Our target is a Tc1-like transposase DDE domain-containing protein from Candidatus Uhrbacteria, possibly just one domain of it, and our binder is a 122-residue nanobody. Every structure and effect we will look at comes from a prediction model, with no binding measured.

Here is the target: MLRELKACPEKARKTVIMFADAVHLLHATVPGKIYMRKGTQKMIPTASGRKRLTILGALERGEHRLTRLATAATCNFKMVIRFCDKLLGAYADKARIIVILDNATYFHAKLVSQHILGTAIEFWFLPSSSPNLNLIERLWKFAKGKLVKDHYYPTFGAMQRAAQRLCANLSAHESELASLLTDKFRILKYG

And here is the starting nanobody: QVQLQESGGGLVQAGGSLRLSCAASGSTFSSSNVGWYRQAPGKEREFVATIRGDGYTTYADSVKGRFTISRDNAKNTVYLQMNSLKPEDTAVYYCAVRTPPRSPDEVPELYWGQGTQVTVSS

Computed backbone of the complex, before any changes:
């Protein structure tokens, strides 16, 4: 798949490859704090009114361009459909839009596959044994670090605006991102 | 090779209707996927609707229920019926044809029309 695209530069110019994933940011019910879920953290009970920001993003390979859609609601197939429409517009000049994904259930919804059928969008799902191949996961780790470090958000809206500003201004972090978002896959092997 | 010509644009008051046409010349139109896109000045191109060779249709959320895409393969023409028009629908509307690849390892061919202006006054 990636070898095929590299072997035909004309195909590569008509094709865009991007990595897509969702990130979830929790706004704590205790004012001025954000809690990141990473296996070692405790969560405040949901009955306390905790709010979640979900960002569905697609990172273009080789360009630090992020297409995104954010919601305070659950990430579901309707959000994925709206996201696909956004990609179709942003990359209208591409004959083929390859979106590399993890196996999240909402990407597999029947209505999503029906919506993109016959469009330029193709979903390519990563094998479960390839955890470091989804480059947008590295971007989300970076974004969580920038949003959490020494920052307090008095409201959910303040957190939303900070996340939006970071995602809109990735160019301010170009040197860090250039090193972080290389597509050199250390463990990718096939014959 | 496919050449595309849009027509049917113009000036219309909000709440009004227009019907756009995309006429194709050349081969393979009936097997191709045809889409409508739009672009307002200073904005990114926006997906509007697409119709497959078999007639299956897909619409952007912003136009669903107001716009209808259809095709007439005998005339090599795709139509976009636009009802309940709003000022935010003002744009140049383009049709695009994606032909199926001849083999699984080929990329589809993509052809664009020149565009037709739609202006919706308040």
């Amino acid at each position: 798949m990636l070898r095929e695209l590299k072997a035909c530069p004309e195909k590569a110019r008509k094709t865009v490859i991007m990595f897509a994933d969702a990130v979830h940011l929790l706004h704590a019910t205790v004012p001025g704090k954000i809690y990141m879920r990473k296996g070692t953290q405790k969560m405040i009970p949901t009955a306390s009114g905790r709010k979640r920001l979900t960002i569905l993003g697609a990172l273009e390979r080789g360009e630090h361009r992020l297409t995104r859609l954010a919601t305070a609601a659950t990430c579901n197939f309707k959000m994925v459909i709206r996201f696909c429409d956004k990609l179709l517009g942003a990359y209208a000049d591409k004959a083929r839009i390859i979106v590399i994904l993890d196996n999240a259930t909402y990407f597999h919804a029947k209505l999503v596959s029906q919506h993109i059928l016959g469009t330029a969008i193709e979903f390519w799902f990563l094998p479960s044994s390839s955890p470091n191949l989804n480059l947008i996961e590295r971007l989300w780790k970076f974004a969580k670090g920038k949003l959490v470090k020494d920052h307090y958000y008095p409201t959910f809206g303040a957190m939303q605006r900070a996340a939006q500003r970071l995602c809109a201004n990735l160019s301010a972090h170009e040197s860090e991102l250039a090193s972080l978002l290389t597509d050199k896959f250390r463990i990718l092997k096939y014959g | 090779q496919v050449q595309l010509q849009e027509s049917g644009g113009g000036l219309v008051q909000a709440g009004g209707s227009l019907r756009l046409s995309c006429a194709a010349s050349g081969s393979t139109f009936s097997s191709s996927n045809v889409g409508w896109y739009r672009q307002a000045p200073g904005k990114e191109r926006e997906f509007v609707a697409t119709i497959r060779g078999d007639g299956y249709t897909t619409y952007a959320d912003s136009v669903k229920g107001r716009f209808t895409i259809s095709r007439d393969n005998a005339k090599n023409t795709v139509y976009l019926q636009m009802n309940s028009l709003k000022p935010e629908d003002t744009a140049v509307y383009y049709c695009a044809v994606r032909t199926p690849p001849r083999s699984p390892d080929e990329v589809p061919e993509l052809y664009w029309g020149q565009g037709t202006q739609v202006t919706v006054s308040s």

We number each chain sequentially, without an antibody numbering scheme. The nanobody sits against two target loops and the helices around them. Its framework residues Tyr37, Arg45 and Trp112 gather around target Ala92 in one loop, while Phe47 and Asp61 meet the helix carrying Arg82, Asp85 and Leu88. CDR1 and CDR2 cover the target from Gln114 into the other loop, at Leu117 and Gly118. CDR3 touches both loops and reaches out to target Glu4 and Lys11.

This design is our first baseline. Each trial mutates the baseline, and a variant replaces it only by doing better.

## Trial 1: Position 110

We begin in CDR3 with Leu110→Ala, and the predicted effect is strongly negative. Leucine lies against target Asp93 and Ala95; with alanine, the model cannot place the nanobody confidently. A methyl group is probably too short to cover that loop, so we keep leucine.

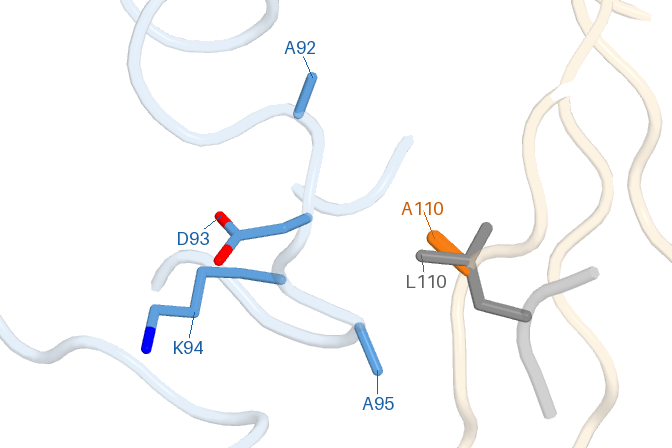
Leu110→Ala beside target Ala92, Asp93, Lys94 and Ala95, with the old side chain gray, the new one orange and target residues blue. Dashes in these pictures mark polar contacts in a single prediction; the text goes by what most predictions agree on, which may be fewer bonds.

## Trial 2: Position 52

In CDR2, Arg52→Gly has a large negative predicted effect. The arginine rests on target Leu117 and Gly118, and without it no reliable binding arrangement emerges. Glycine removes the packing surface and loosens the backbone, either of which could matter. Arginine stays.

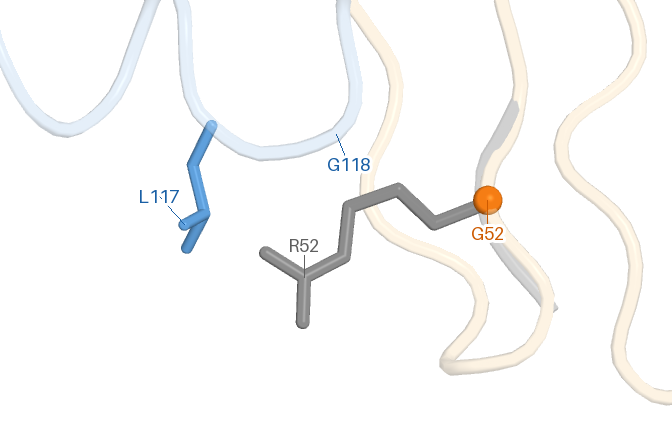
Arg52→Gly near target Leu117 and Gly118, with the variant laid onto the earlier design's pose.

## Trial 3: Positions 58 and 107

Now take Thr58→Lys together with Val107→Gln. The predicted effect is sharply negative. In the baseline, Thr58 in CDR2 packs against target His115 and hydrogen-bonds to its backbone, while Val107 in CDR3 leans on target Lys11. With longer, polar replacements, the pose becomes uncertain. We cannot tell which mutation is responsible, and we keep neither.

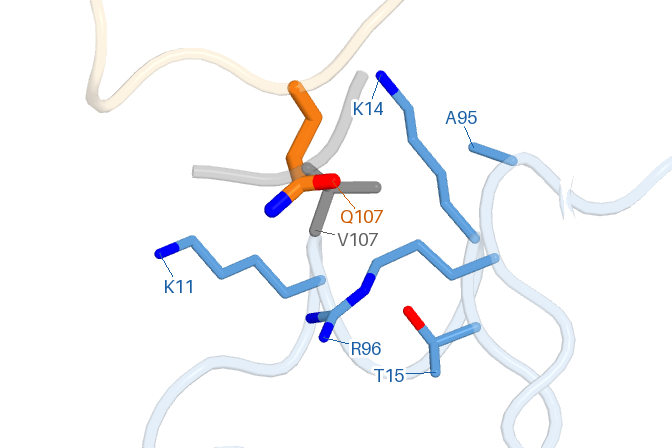
Val107→Gln with target Lys11, Lys14, Thr15, Ala95 and Arg96.

## Trial 4: Position 105

For Asp105→Gly in CDR3, the predicted effect is positive. The aspartate has a backbone hydrogen bond with target Lys11, but it also puts a negative charge near target Glu4. Glycine gives up the bond and only grazes Glu4. Relief from repulsion plausibly outweighs the loss, and Gly105 enters the baseline.

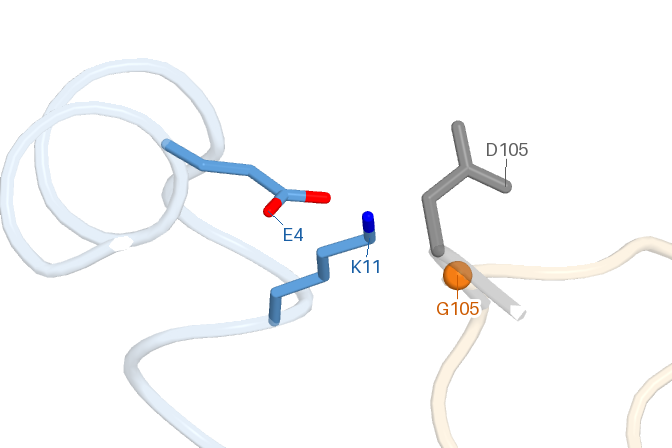
Asp105→Gly with target Glu4 and Lys11.

## Trial 5: Position 98

Arg98→Leu, also in CDR3, comes out strongly negative in the prediction. Arginine hydrogen-bonds to the backbone of target Ala95, Gly118 and Thr119 and packs against Ala120, linking the two loops. Leucine's side chain can donate no such bonds, which may be why the model finds no convincing pose. The baseline stands.

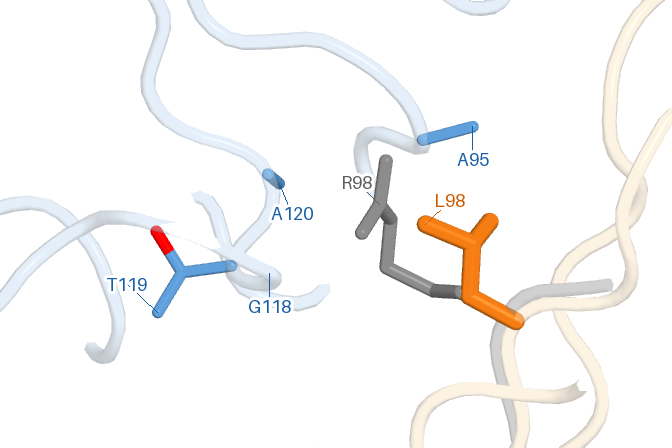
Arg98→Leu, laid onto the earlier design's pose, with target Ala95, Gly118, Thr119 and Ala120.

## Trial 6: Position 100

Two residues along, Pro100→Thr gives a positive predicted effect. Neither residue makes lasting contact with the target. What changes is binder Arg98, which gains packing against target Ala95 and Thr119 while losing its hydrogen bond to Ala95. Removing proline's rigid ring may let CDR3 settle differently. We carry Thr100 forward.

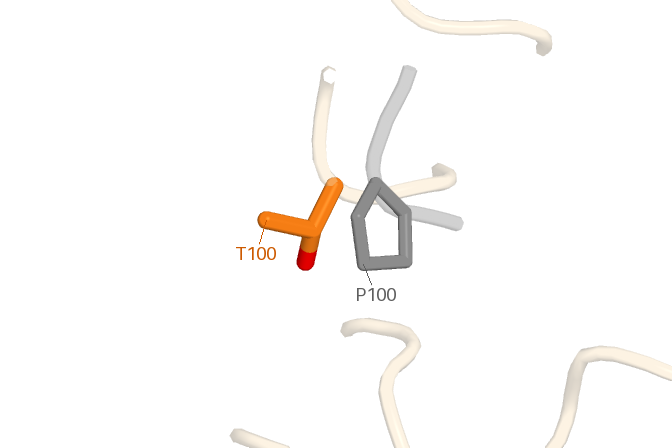
Pro100→Thr, with no target residue close enough to be drawn.

## Trial 7: Position 109

With Glu109→Asp in CDR3, the predicted effect is neutral. Glutamate only brushes target Lys14. The shorter aspartate forms a salt bridge with that lysine but also sits near the negatively charged target Glu10. Attraction and repulsion may cancel, and we stay with glutamate.

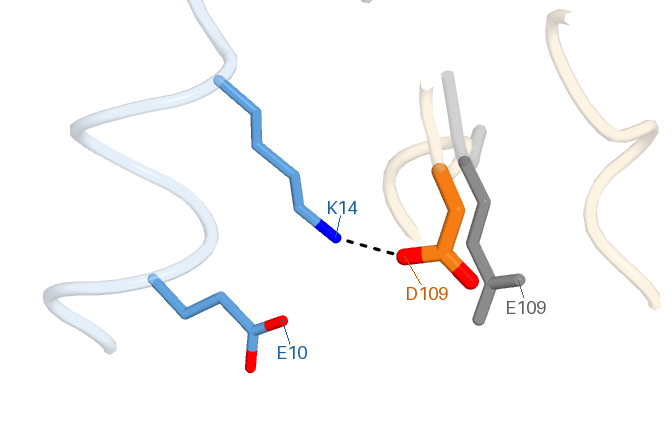
Glu109→Asp with target Glu10 and Lys14.

## Trial 8: Position 33

Over in CDR1, Asn33→Thr has essentially no predicted effect. Asparagine rests against target Gly118, which threonine hardly reaches. Binder Arg52 also loses its packing on target Leu117, as does binder Tyr56 on target Gln114. These particular contacts seem dispensable, but with nothing gained, Asn33 remains.

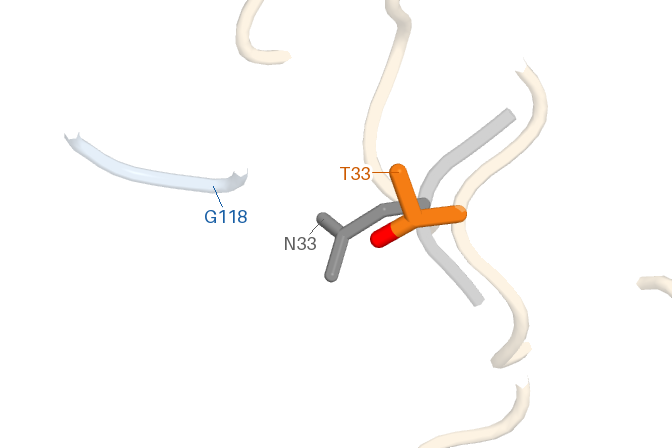
Asn33→Thr beside target Gly118.

## Trial 9: Position 98

Next comes Arg98→Lys, whose predicted effect is heavily negative. Arginine now packs against target Ala95, Thr119 and Ala120 and bonds to the backbone of Gly118 and Thr119. Lysine keeps the charge, yet the model loses confidence in the complex. Taken with leucine, this suggests a need for arginine's flat guanidinium group and its spread of hydrogen-bond donors. We retain it.

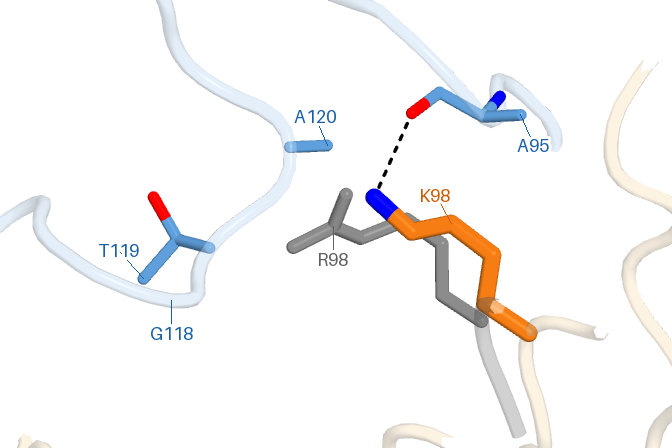
Arg98→Lys with target Ala95, Gly118, Thr119 and Ala120.

## Trial 10: Position 108

The predicted effect of Pro108→Asp, in CDR3, is strongly negative. Proline makes only glancing contact with target Ala95, which hardly explains why the variant has no dependable pose. Perhaps the ring holds CDR3 in shape, or a charge is unwelcome here. The baseline is unchanged.

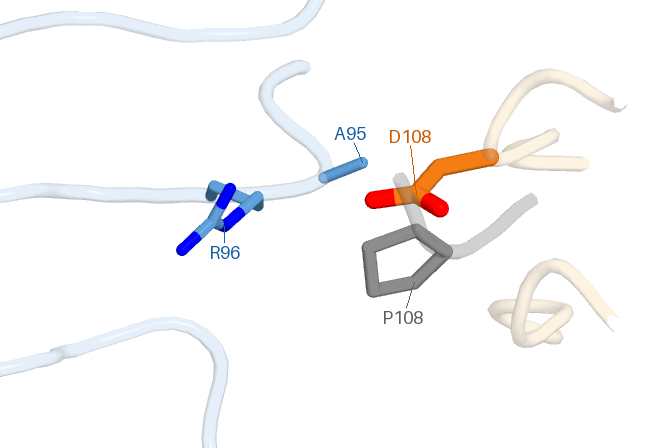
Pro108→Asp with target Ala95 and Arg96.

## Trial 11: Positions 59 and 108

Pairing Tyr59→Phe with Pro108→Lys produces a large negative predicted effect. Tyr59 in CDR2 just skims target Asp85 and His115, and Pro108 skims Ala95; after the swaps, the nanobody's placement is unresolved. The previous trial makes the loss of proline a suspect, though we cannot clear phenylalanine. Both mutations are dropped.

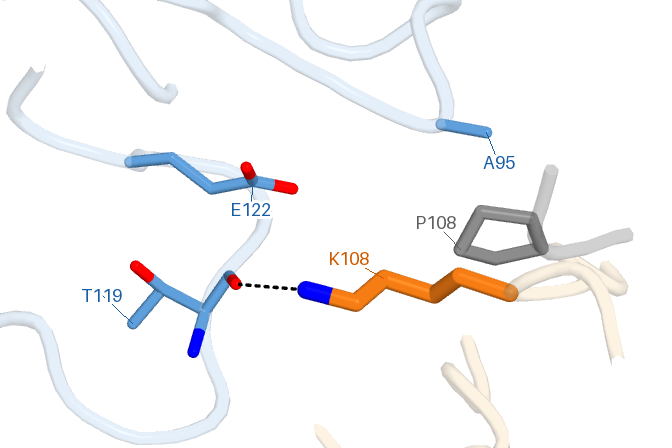
Pro108→Lys with target Ala95, Thr119 and Glu122.

## Trial 12: Positions 100 and 110

When we combine Thr100→Gly and Leu110→Gln, the predicted effect is negative by a wide margin. Position 100 still has no stable target contact. Glutamine trades leucine's packing on target Asp93 and Ala95 for a hydrogen bond to the Ala92 backbone, and binder Arg98 regains its bond to Ala95.

Meanwhile CDR2 loosens: Arg52 loses its packing on target Gly118, and Tyr56 and Thr58 lose their bonds to the backbone of target Gln114 and His115. New hydrogen bonds evidently need not make a better interface. Either mutation could be at fault, and neither is kept.

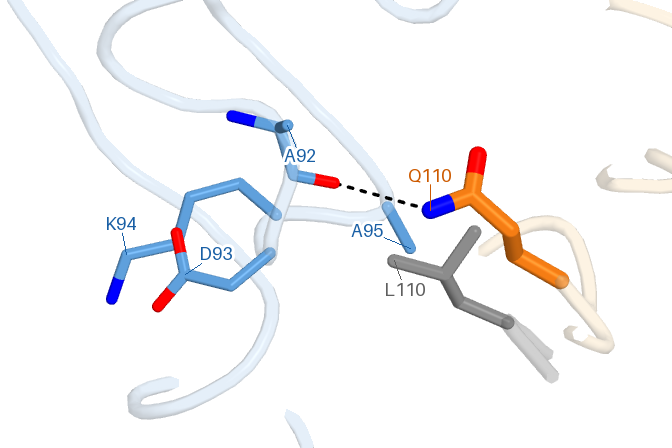
Leu110→Gln with target Ala92, Asp93, Lys94 and Ala95.

## Trial 13: Position 33

Back in CDR1, Asn33→Asp is strongly negative in its predicted effect. Asparagine sits against target Gly118, whereas the aspartate variant cannot be positioned with confidence. Since uncharged threonine is tolerated, the likely problem is a negative charge near the loop's backbone carbonyls. We keep asparagine.

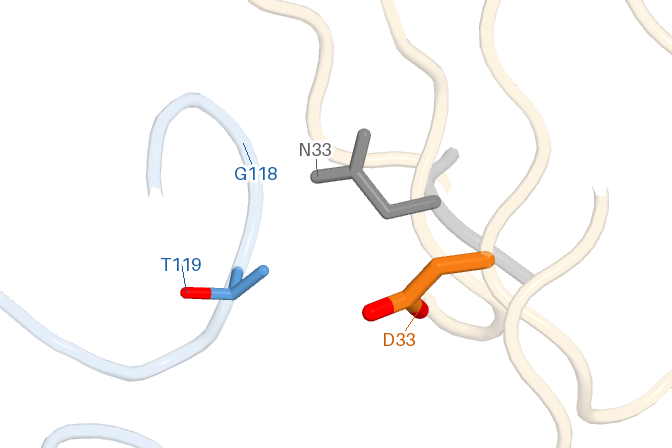
Asn33→Asp with target Gly118 and Thr119.

## Trial 14: Positions 57 and 59

Within CDR2, Thr57→Ala and Tyr59→Val together have a positive predicted effect. Position 57 has no persistent target contact before or after. Valine keeps tyrosine's faint touch on target His115 but not on Asp85. Binder Asn33 and Tyr56 also stop packing against target Gly118 and Gln114, respectively. The contacts do not explain the gain, and we cannot credit either mutation alone. Both join the baseline.

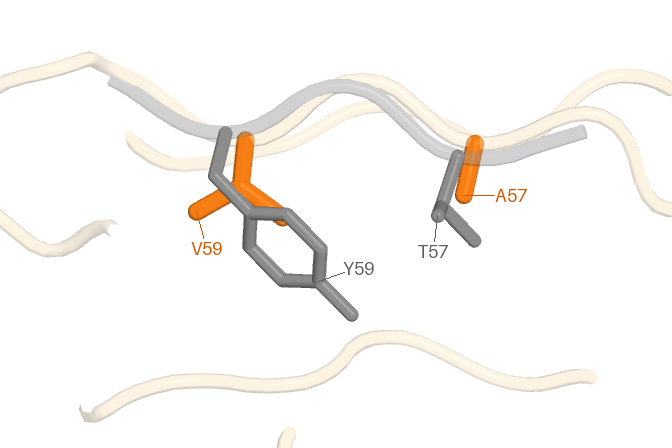
Tyr59→Val and Thr57→Ala, with no target residue near enough to be drawn.

## Trial 15: Position 56

For Tyr56→Phe in CDR2, the predicted effect is negligible. Tyrosine hydrogen-bonds to the backbone of target Gln114 and packs against Leu117. Phenylalanine loses the bond but packs against both, and binder Asn33 returns to target Gly118. Packing appears to compensate for the missing hydroxyl. Tyr56 stays.

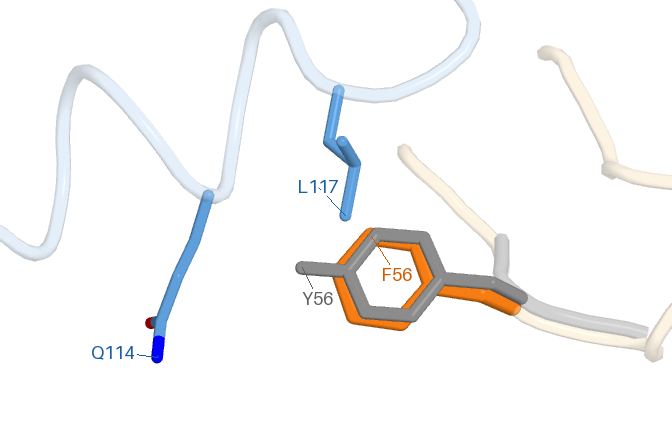
Tyr56→Phe with target Gln114 and Leu117.

## Trial 16: Positions 56 and 107

Tyr56→Arg plus Val107→Pro gives a neutral predicted effect. Arginine lacks tyrosine's bond to target Gln114 and only grazes Leu117, while proline gives up valine's contact with target Lys11. Binder Asn33 again picks up target Gly118. Both positions seem to allow some variation, although opposing effects could be hidden in the pair. We keep the baseline.

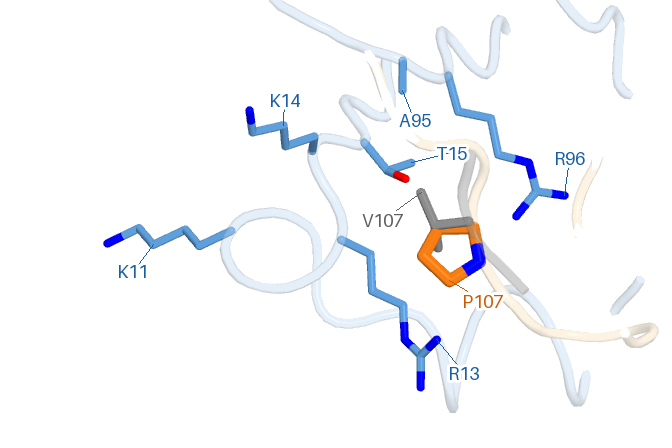
Val107→Pro with target Lys11, Arg13, Lys14, Thr15, Ala95 and Arg96.

## The resulting design

Our best design is the one from trial 14, carrying Thr57→Ala, Tyr59→Val, Pro100→Thr and Asp105→Gly. It is predicted to be far better than the start, with a confidently modelled interface in which binder Pro108 now packs against target Ala95 and Arg96, and binder Glu109 forms a salt bridge with target Lys14.

Its sequence is: QVQLQESGGGLVQAGGSLRLSCAASGSTFSSSNVGWYRQAPGKEREFVATIRGDGYATVADSVKGRFTISRDNAKNTVYLQMNSLKPEDTAVYYCAVRTTPRSPGEVPELYWGQGTQVTVSS

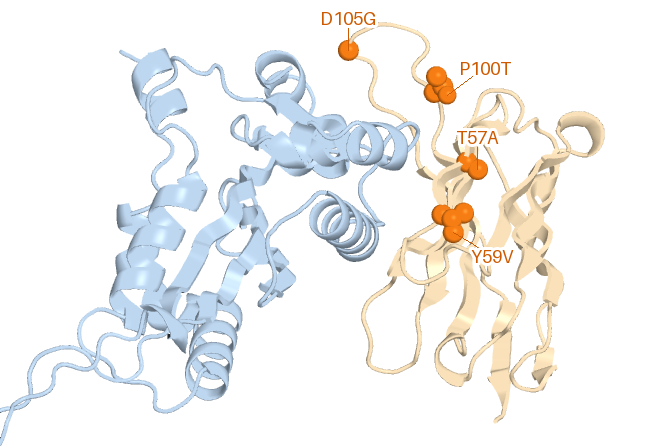
The whole final complex, with the target pale blue, the binder pale orange and side chains that differ from the start as orange spheres.

## What this target wants

The predictions favor a binder that holds both target loops. That means arginine at 98 to bond with the backbone of target Gly118 and Thr119, a substantial side chain like Arg52 against Gly118, and hydrophobic bulk like Leu110 beside Asp93, with proline kept at 108. The framework contacts around target Ala92 and the Asp85 helix persist but are untested, and the role of Thr58 at target His115 is never isolated.

The predicted gains come from the margins: glycine at 105, threonine at 100, and the smaller Ala57 and Val59 as a pair. Positions 56 and 109, and perhaps 107, have some latitude. What the predictions tell us to avoid is negative charge at binder position 33 or near target Glu4, stripping down the side chains at 52 and 110, and replacing Arg98, even with lysine.